# Mutating a nanobody against a bacterial ABM domain

The starting design is a 112-residue nanobody, modelled against a largely helical face of a bacterial ABM domain-containing protein. All structures and binding effects described here come from computation, not measurement.

Target: MILVSIKIDVRSAKQKELEQTLAALAGRVRKETGCISSAFYREVENENALCVLEEWATQTDLDAHLESDNFRVLRGAVKLLNGPAEMSFHSVSQTQGEEAVEAARERRASGR

Starting nanobody: EVQLVESGGGLVQAGGSLRLSCVASGITVEDDQMAWYRQPPGNERDWVATIYGDVLLYADSVKGRFTVSRDNAKNTLYLQMNSLEPEDTATYYCWDVDAEIWGQGTLVTVSS

Modelled complex:
């Protein structure tokens, strides 16, 4: 699984335009082969920051997405806004749910 | 050299329709990411629609009423505007994202 993080620092005058583009793209990206999830968030403590988080099943699926018209449209919108964008790609070897919380408590209780 | 020329604006009653054209030279509309923007009187330019390949995106305020398309043989981008409202009154611009070129705009006035 590949986790993709795109942080975009956009001055307030342009932020609504980017949000509209992301919202319009959301349904299309979620239908792409291997897209597990795609969502965007506003950073509460930095109102000029938007974060896109995506989960992709395989590197092959992500590579196809990065060459897609959907991704090209996102890049075009970012370019027009003249805001910096920071992309990070994380290879995830393990995903845990809430059981990780109890496992941590058990490790501390046993001296692990 | 690179030029975008909008046309088709005019005065129309609410509920009416218009079709805007953007004729391009020096670029190929089929190959580039193209967009429509509008500038209401006394306001900033707002995004309206984007087309790239098979990606068609619309701002929420025009979704279902406006349709972007192109005629590659004529190197022309279109905006079909239906069910026009007074709030649609603006100068409409076509924008080539890749060449970073605006047209000069065409005025649309929607009377109540």
């Amino acid at each position: 699984m590949i986790l993709v993080s795109i942080k975009i620092d956009v001055r307030s005058a342009k932020q609504k335009e980017l949000e509209q583009t992301l919202a319009a793209l959301a349904g299309r990206v979620r239908k792409e082969t291997g897209c597990i999830s795609s969502a965007f968030y506003r950073e509460v403590e930095n109102e000029n920051a938007l974060c896109v988080l995506e989960e992709w099943a395989t590197q092959t699926d992500l590579d196809a997405h990065l060459e897609s018209d959907n991704f090209r449209v996102l890049r075009g919108a970012v370019k027009l806004l003249n805001g910096p964008a920071e992309m990070s790609f994380h290879s995830v070897s393990q995903t845990q749910g809430e059981e990780a919380v109890e496992a941590a408590r058990e490790r501390r209780a046993s001296g692990r | 050299e690179v030029q975008l020329v909008e046309s088709g604006g005019g005065l129309v009653q609410a509920g009416g329709s218009l079709r805007l054209s953007c004729v391009a030279s020096g670029i190929t509309v089929e190959d580039d990411q193209m967009a429509w923007y509008r500038q209401p009187p006394g306001n900033e330019r707002d995004w309206v629609a984007t087309i790239y390949g098979d990606v068609l995106l619309y701002a929420d305020s025009v979704k279902g009423r406006f349709t972007v398309s192109r005629d590659n043989a004529k190197n022309t981008l279109y905006l079909q505007m239906n069910s026009l409202e007074p709030e649609d009154t603006a100068t409409y611009y076509c924008w080539d994202v890749d060449a970073e070129i605006w047209g000069q705009g065409t005025l649309v006035t929607v009377s109540s």

Residues are numbered sequentially along each chain, without an antibody numbering scheme. The nanobody's CDR2 lies across target A24, L25, R28 and the stretch from D69 to V73, which Q33 of its CDR1 also reaches. CDR3 meets target R72, G76, K79 and L80, while framework residues Y37 and W47 rest against target E17.

Each mutant is built on and compared with the template, meaning the best design so far.

## T50->P

Binder T50, in CDR2, only grazes target V73. With proline there, the nanobody is predicted to bind much more weakly, and the model cannot place it reliably. So light a contact hardly explains this. Proline restricts the backbone and lacks an amide hydrogen, so it may disturb the binder's own structure.

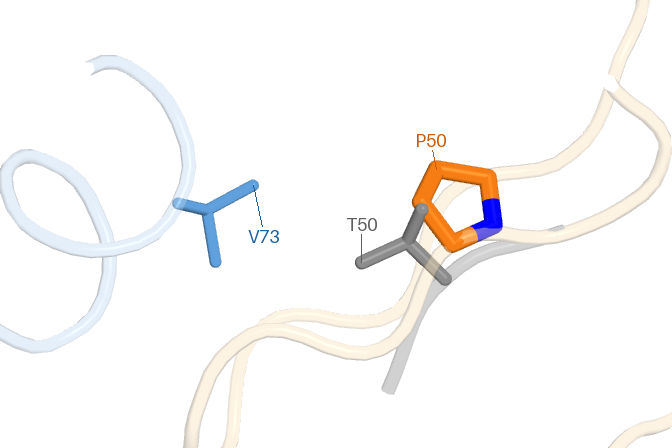
T50->P overlaid on the template's pose near target V73, with the old side chain gray, the new one orange and target residues blue. These views use one predicted model apiece and draw its polar contacts as dashes; the text follows the consensus of the predictions, so the two can differ.

## V55->T

Binder V55, in CDR2, nestles against target R28, D69, N70 and V73. Threonine is computed to be highly unfavorable, leaving the binding mode uncertain. The two side chains are nearly the same shape, so the likely cost is burying a hydroxyl where a methyl used to sit.

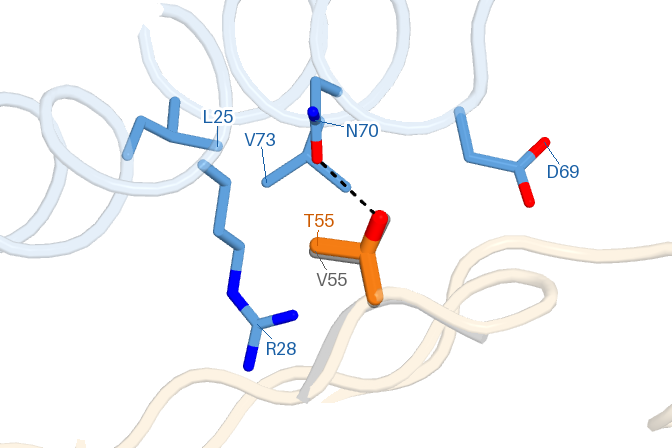
V55->T with target L25, R28, D69, N70 and V73.

## L57->K

In CDR2, binder L57 lies against target A24 and L25. Predicted affinity decreases sharply with lysine, and no dependable pose emerges. This nonpolar patch probably offers nothing to compensate a charge for leaving water.

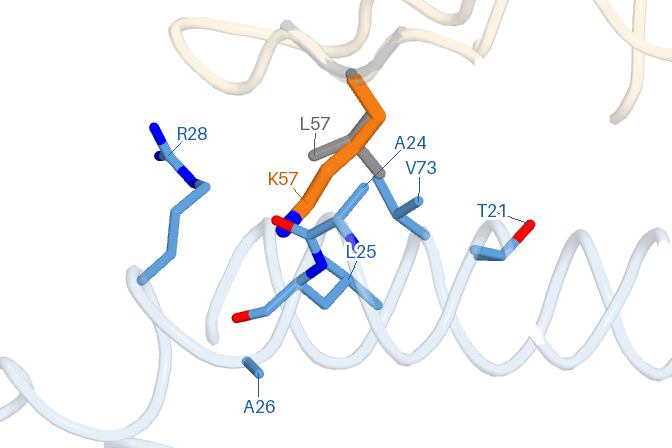
L57->K overlaid on the template's pose, with target T21, A24, L25, A26, R28 and V73.

## L57->S

Here the same binder leucine, resting on target A24 and L25, becomes serine. The mutation is predicted to impair binding severely, and the docking is again unclear. Both a long charged residue and a small polar one fare poorly, suggesting a need for hydrophobic bulk.

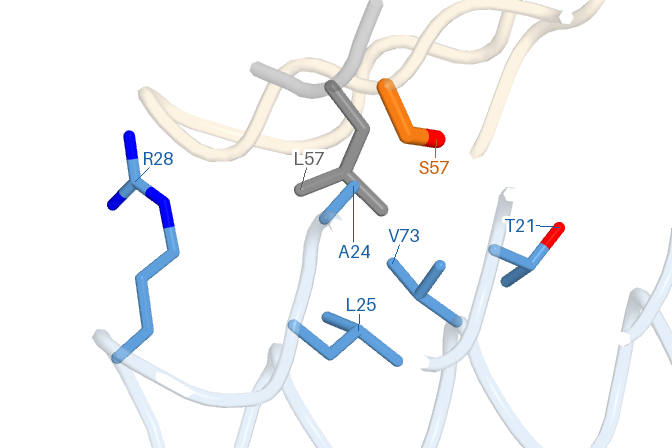
L57->S with target T21, A24, L25, R28 and V73.

## D54->Y

Binder D54, in CDR2, brushes target R28 and D69. The tyrosine mutant is predicted to bind more weakly and has no well-defined placement. Those faint contacts leave the cause open, though aspartate may suit the loop's turn or the nearby arginine.

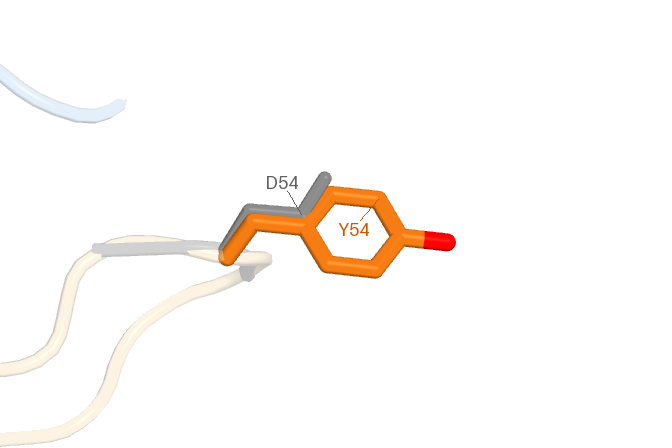
Close-up of D54->Y, with no target residue near enough to draw.

## Q33->P

Binder Q33 lies on target V73 and hydrogen-bonds to the backbone of target R72. Proline is computed to be unfavorable, and the complex cannot be modelled with confidence. It cannot supply glutamine's hydrogen bond and may also distort CDR1.

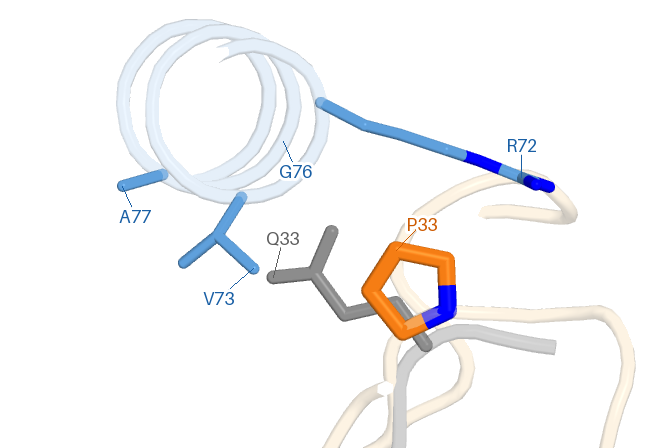
Q33->P with target R72, V73, G76 and A77.

## V55->Y, Y58->I and D98->R

Binder V55 sits among target R28, D69, N70 and V73, binder Y58 has no lasting contact, and binder D98 forms a salt bridge with target R72. Predicted affinity decreases, with no settled pose. Crowding at 55 or repulsion between the new arginine and target R72 could be responsible.

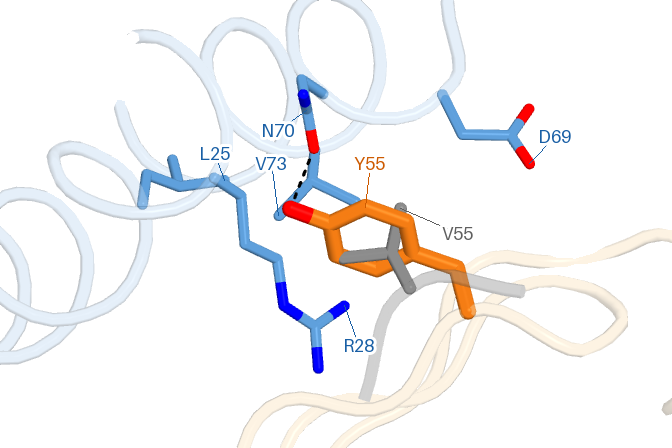
V55->Y with target L25, R28, D69, N70 and V73.

## Y52->R

Binder Y52, in CDR2, covers target D69, R72 and V73 and hydrogen-bonds to R72. The arginine mutant is predicted to bind more tightly and becomes the template.

Binder R52 keeps that packing and adds a salt bridge to target D69, although it sits near the like charge of target R72. A flexible side chain may fit here better than a ring, with the ion pair helping.

Elsewhere on the binder, Q33 moves its hydrogen bond to the backbone of target V73, D60 settles against target Q20, and D98 loses its salt bridge.

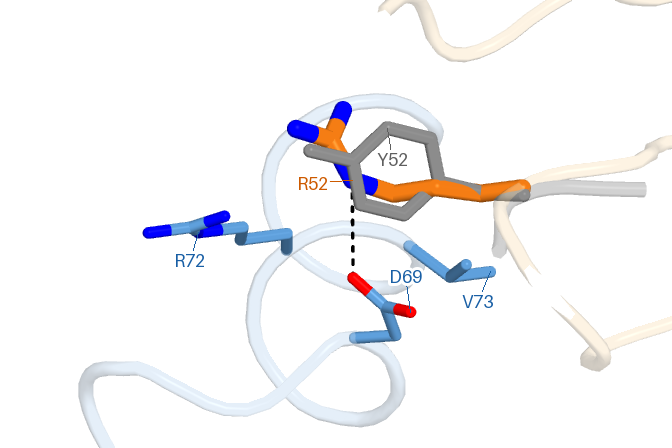
Y52->R with target D69, R72 and V73.

## Q33->M, T50->F and E100->R

Binder Q33 now hydrogen-bonds to and rests on target V73, which binder T50 skims. Binder E100 lies against target K79 in a salt bridge. The combination is predicted to impair binding greatly and yields no trustworthy pose. It removes a hydrogen bond, adds bulk and puts a positive charge beside a lysine, any of which might matter.

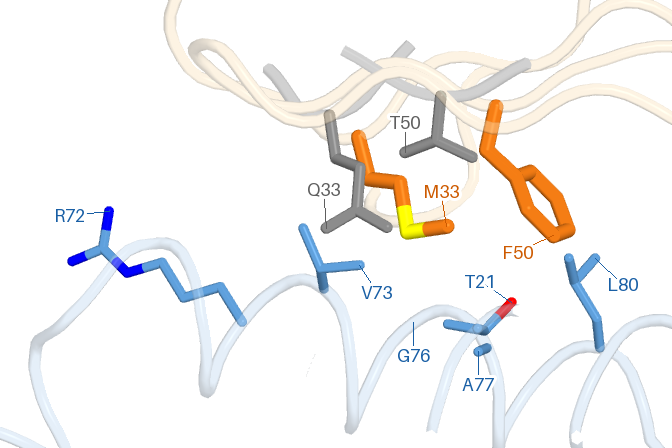
Q33->M and T50->F with target T21, R72, V73, G76, A77 and L80.

## Q33->Y, V55->L and V97->L

On the binder, Q33 grips target V73, V55 touches target R28, D69 and V73, and V97 lies over target G76. This mutant is predicted to bind far more weakly, its orientation unresolved. Every replacement is larger, so crowding is plausible, as is the loss of glutamine's hydrogen bond.

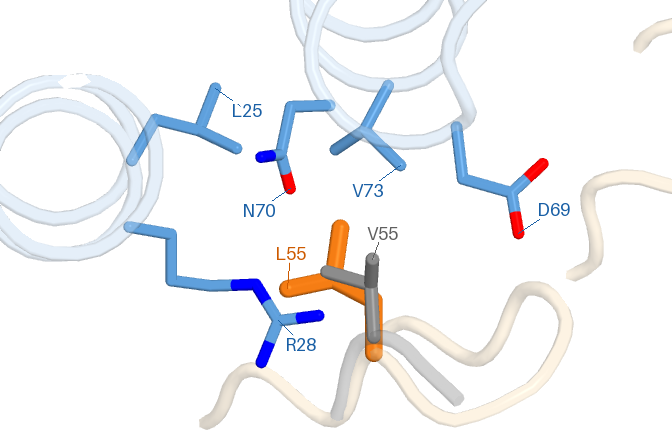
V55->L with target L25, R28, D69, N70 and V73.

## D54->Y, L57->F and W95->L

In this template, binder D54 forms a salt bridge with target R28 while lying near the like-charged target D69. Binder L57 covers target A24 and L25, and binder W95 leans on target L80. Predicted affinity decreases steeply, and no clear pose is found. D54->Y was unfavorable alone on the earlier template, so the other mutations cannot be judged from this.

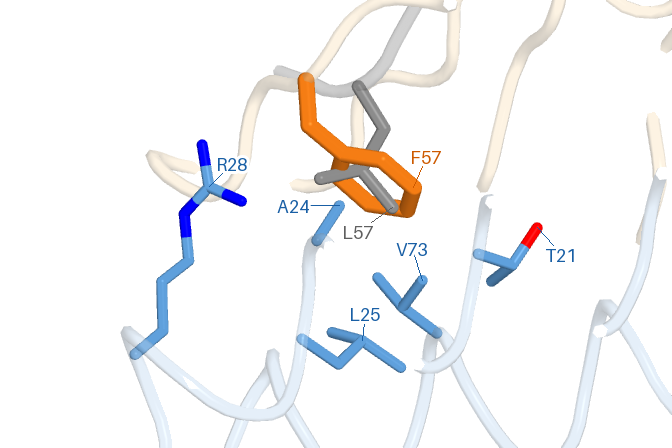
L57->F with target T21, A24, L25, R28 and V73.

## G53->F

Binder G53, in CDR2, makes only glancing contact with target D69. Phenylalanine is computed to be strongly unfavorable, and the nanobody's position becomes uncertain. The loop may need glycine's backbone freedom, or may lack room for a side chain.

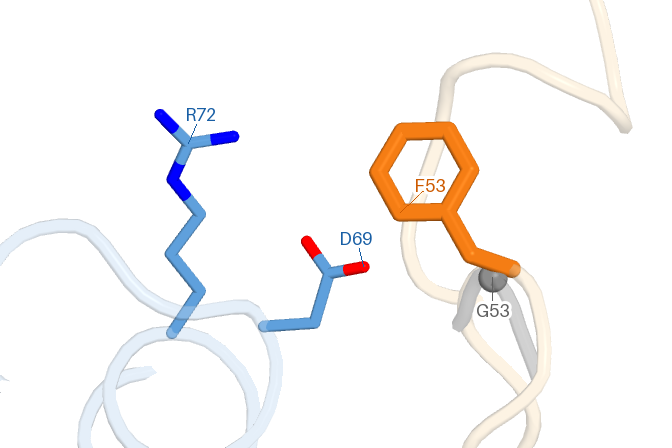
G53->F with target D69 and R72.

## L57->I and V97->A

Binder L57 rests on target A24 and L25, and binder V97 on target G76. Together, the mutations are predicted to improve binding, and both enter the template.

Binder I57 now lies against target T21 and A24, while binder A97 only brushes target G76 and K79. Framework E44 gains a salt bridge to target K14. Isoleucine keeps the hydrophobic bulk that lysine and serine gave up and may fit the helix better, but neither mutation can be credited separately.

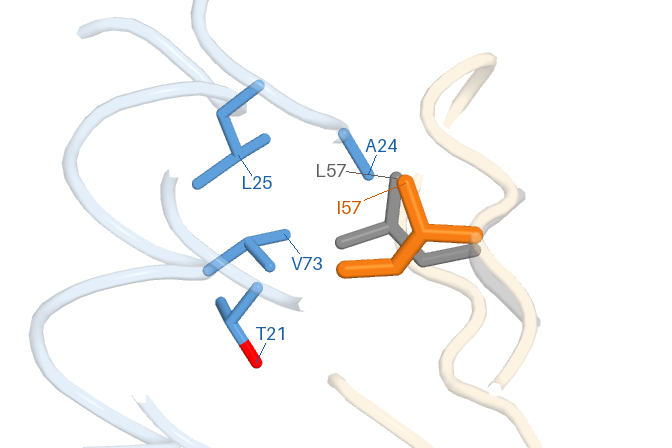
L57->I with target T21, A24, L25 and V73.

## D54->W, V55->Q and W95->V

Binder D54 pairs with target R28, binder V55 fits among target R28, D69, N70 and V73, and binder W95 covers target L80. The mutant is predicted to bind much more weakly, without a credible pose. The lost salt bridge, a polar group at 55 and reduced packing at 95 are all possible causes.

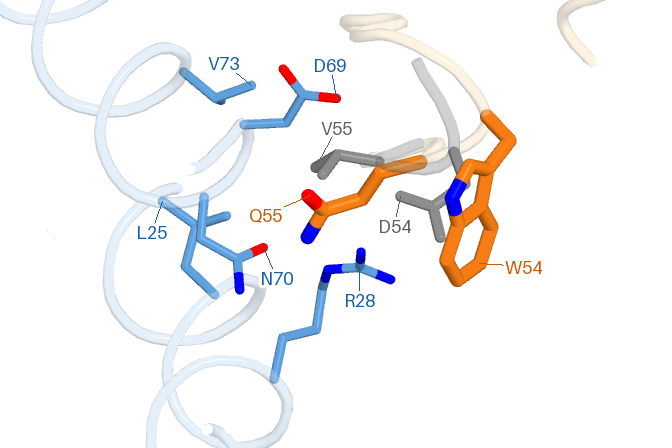
V55->Q and D54->W overlaid on the template's pose, with target L25, R28, D69, N70 and V73.

## Q33->F, R52->D and D98->E

Binder Q33 holds target V73, binder R52 spans target D69, R72 and V73, and binder D98 just reaches target K79. A large decrease in affinity is predicted, and the arrangement of the chains is left in doubt. Aspartate at 52 could repel target D69, the arginine's salt-bridge partner, and phenylalanine cannot replace glutamine's hydrogen bond.

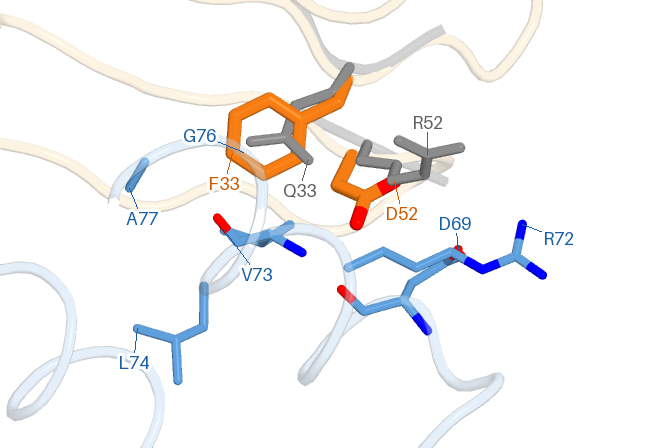
Q33->F and R52->D overlaid on the template's pose, with target D69, R72, V73, L74, G76 and A77.

## D32->H, R52->L and A97->H

Binder D32, in CDR1, has no persistent contact. Binder R52 lies across target D69, R72 and V73, ion-paired to D69, and binder A97 grazes target G76 and K79. Predicted affinity increases, and all three mutations carry forward.

Binder L52 keeps the packing without placing a charge beside target R72, so the salt bridge to D69 appears dispensable. Binder H97 hydrogen-bonds to the backbone of target G76 and rests on G76 and L80, while binder H32 lightly touches target R72.

Binder D98 regains its salt bridge to target R72, binder D54 adds a backbone hydrogen bond with target R28, and binder E100 stops packing against target K79. Relieved repulsion and the new bonds may share the credit.

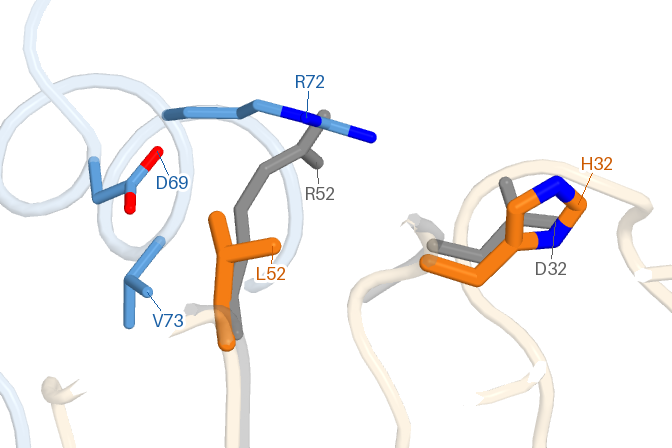
R52->L and D32->H with target D69, R72 and V73.

## L52->Y, G53->N and I57->T

Binder L52 covers target D69, R72 and V73, binder G53 skims target D69, and binder I57 rests on target T21 and A24. This set is computed to be very unfavorable.

Binder Y52 and N53 do form hydrogen bonds, to target R72 and D69 respectively. However, binder T57 retains only target A24, binder V55 leaves target N70, and binder D54 loses its backbone bond to target R28. Binder Q33 switches back to the target R72 backbone. The new polar contacts apparently fail to pay for a less well seated CDR2.

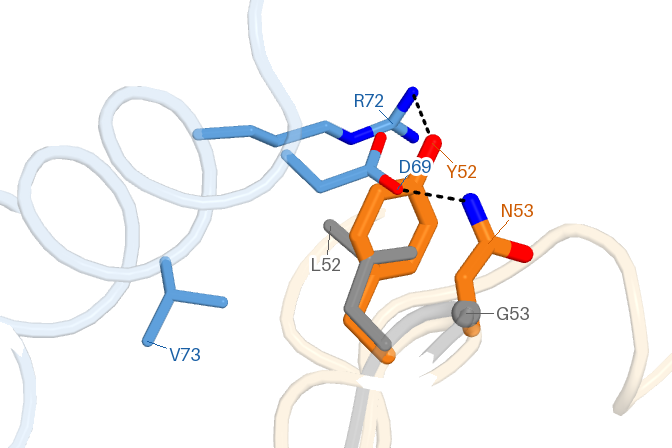
L52->Y and G53->N with target D69, R72 and V73.

## Q33->W, L52->F and L56->I

Binder Q33 hydrogen-bonds to target V73, binder L52 lies on target D69, R72 and V73, and binder L56 makes no steady contact. The mutant is predicted to bind far more weakly.

The pose shifts, with binder W33 landing on target G76, A77 and L80 and binder F52 keeping only target V73. Binder I56 still has no regular partner. Binder H97 gains a hydrogen bond to target E17, but binder Y37 leaves target L80 and binder E44 loses its salt bridges to target R11 and K14. The bulky rings may be pushing the nanobody out of register.

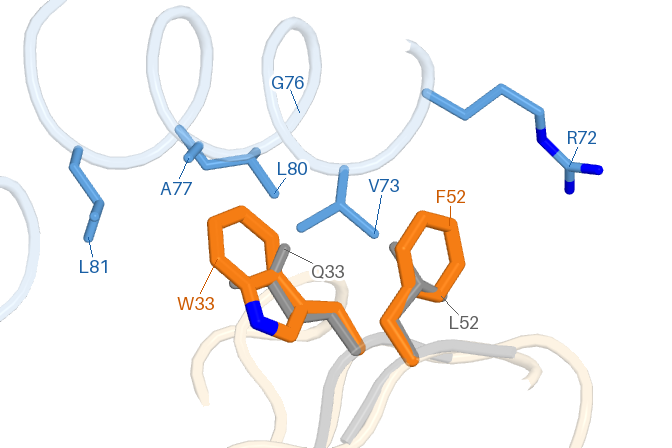
Q33->W and L52->F with target R72, V73, G76, A77, L80 and L81, the template overlaid on the mutant's pose.

## The resulting design

The best design is the D32->H, R52->L and A97->H mutant. Relative to the start it carries D32->H, Y52->L, L57->I and V97->H. It is predicted to bind much more tightly than the starting nanobody, with a confidently modelled interface.

Final nanobody: EVQLVESGGGLVQAGGSLRLSCVASGITVEDHQMAWYRQPPGNERDWVATILGDVLIYADSVKGRFTVSRDNAKNTLYLQMNSLEPEDTATYYCWDHDAEIWGQGTLVTVSS

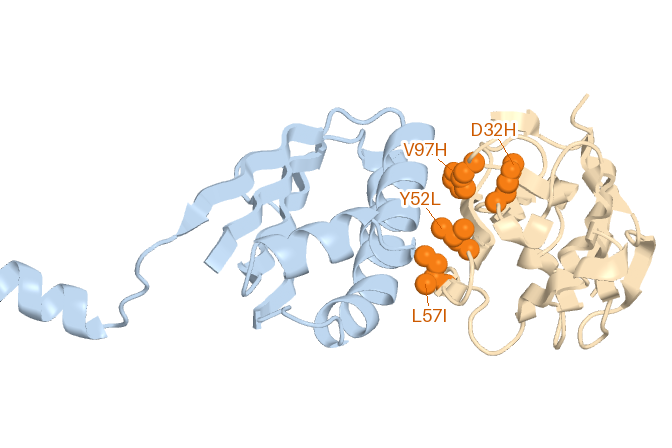
The final complex, with the target pale blue, the binder pale orange and side chains that differ from the start as orange spheres.

## What this target wants

The predictions favor compact aliphatic side chains in CDR2: leucine at binder 52 and valine at 55 around target V73, and isoleucine at 57 on target T21 and A24. Target L80 is covered by binder aromatics Y37, W95, H97 and W102, while binder W47 rests on target E17 and Q20.

The modelled interface also uses polar side chains that reach the target's backbone, with binder Q33 bonding to V73 and binder H97 to G76. Acidic binder residues meet the basic rim: E44 pairs with target R11 and K14, D98 with target R72, and E100 with target K79. Support for the histidines, L52 and I57 comes only from combined mutations.

The predictions argue against proline at binder 33 or 50, polar residues at 55 or 57, and large rings at 53 or 54. Less certainly, they discourage aromatics at 33 or 52 and positive charges at 98 or 100. Overall, they favor a closely packed CDR2 over extra bulk or hydrogen bonds gained at the expense of that fit.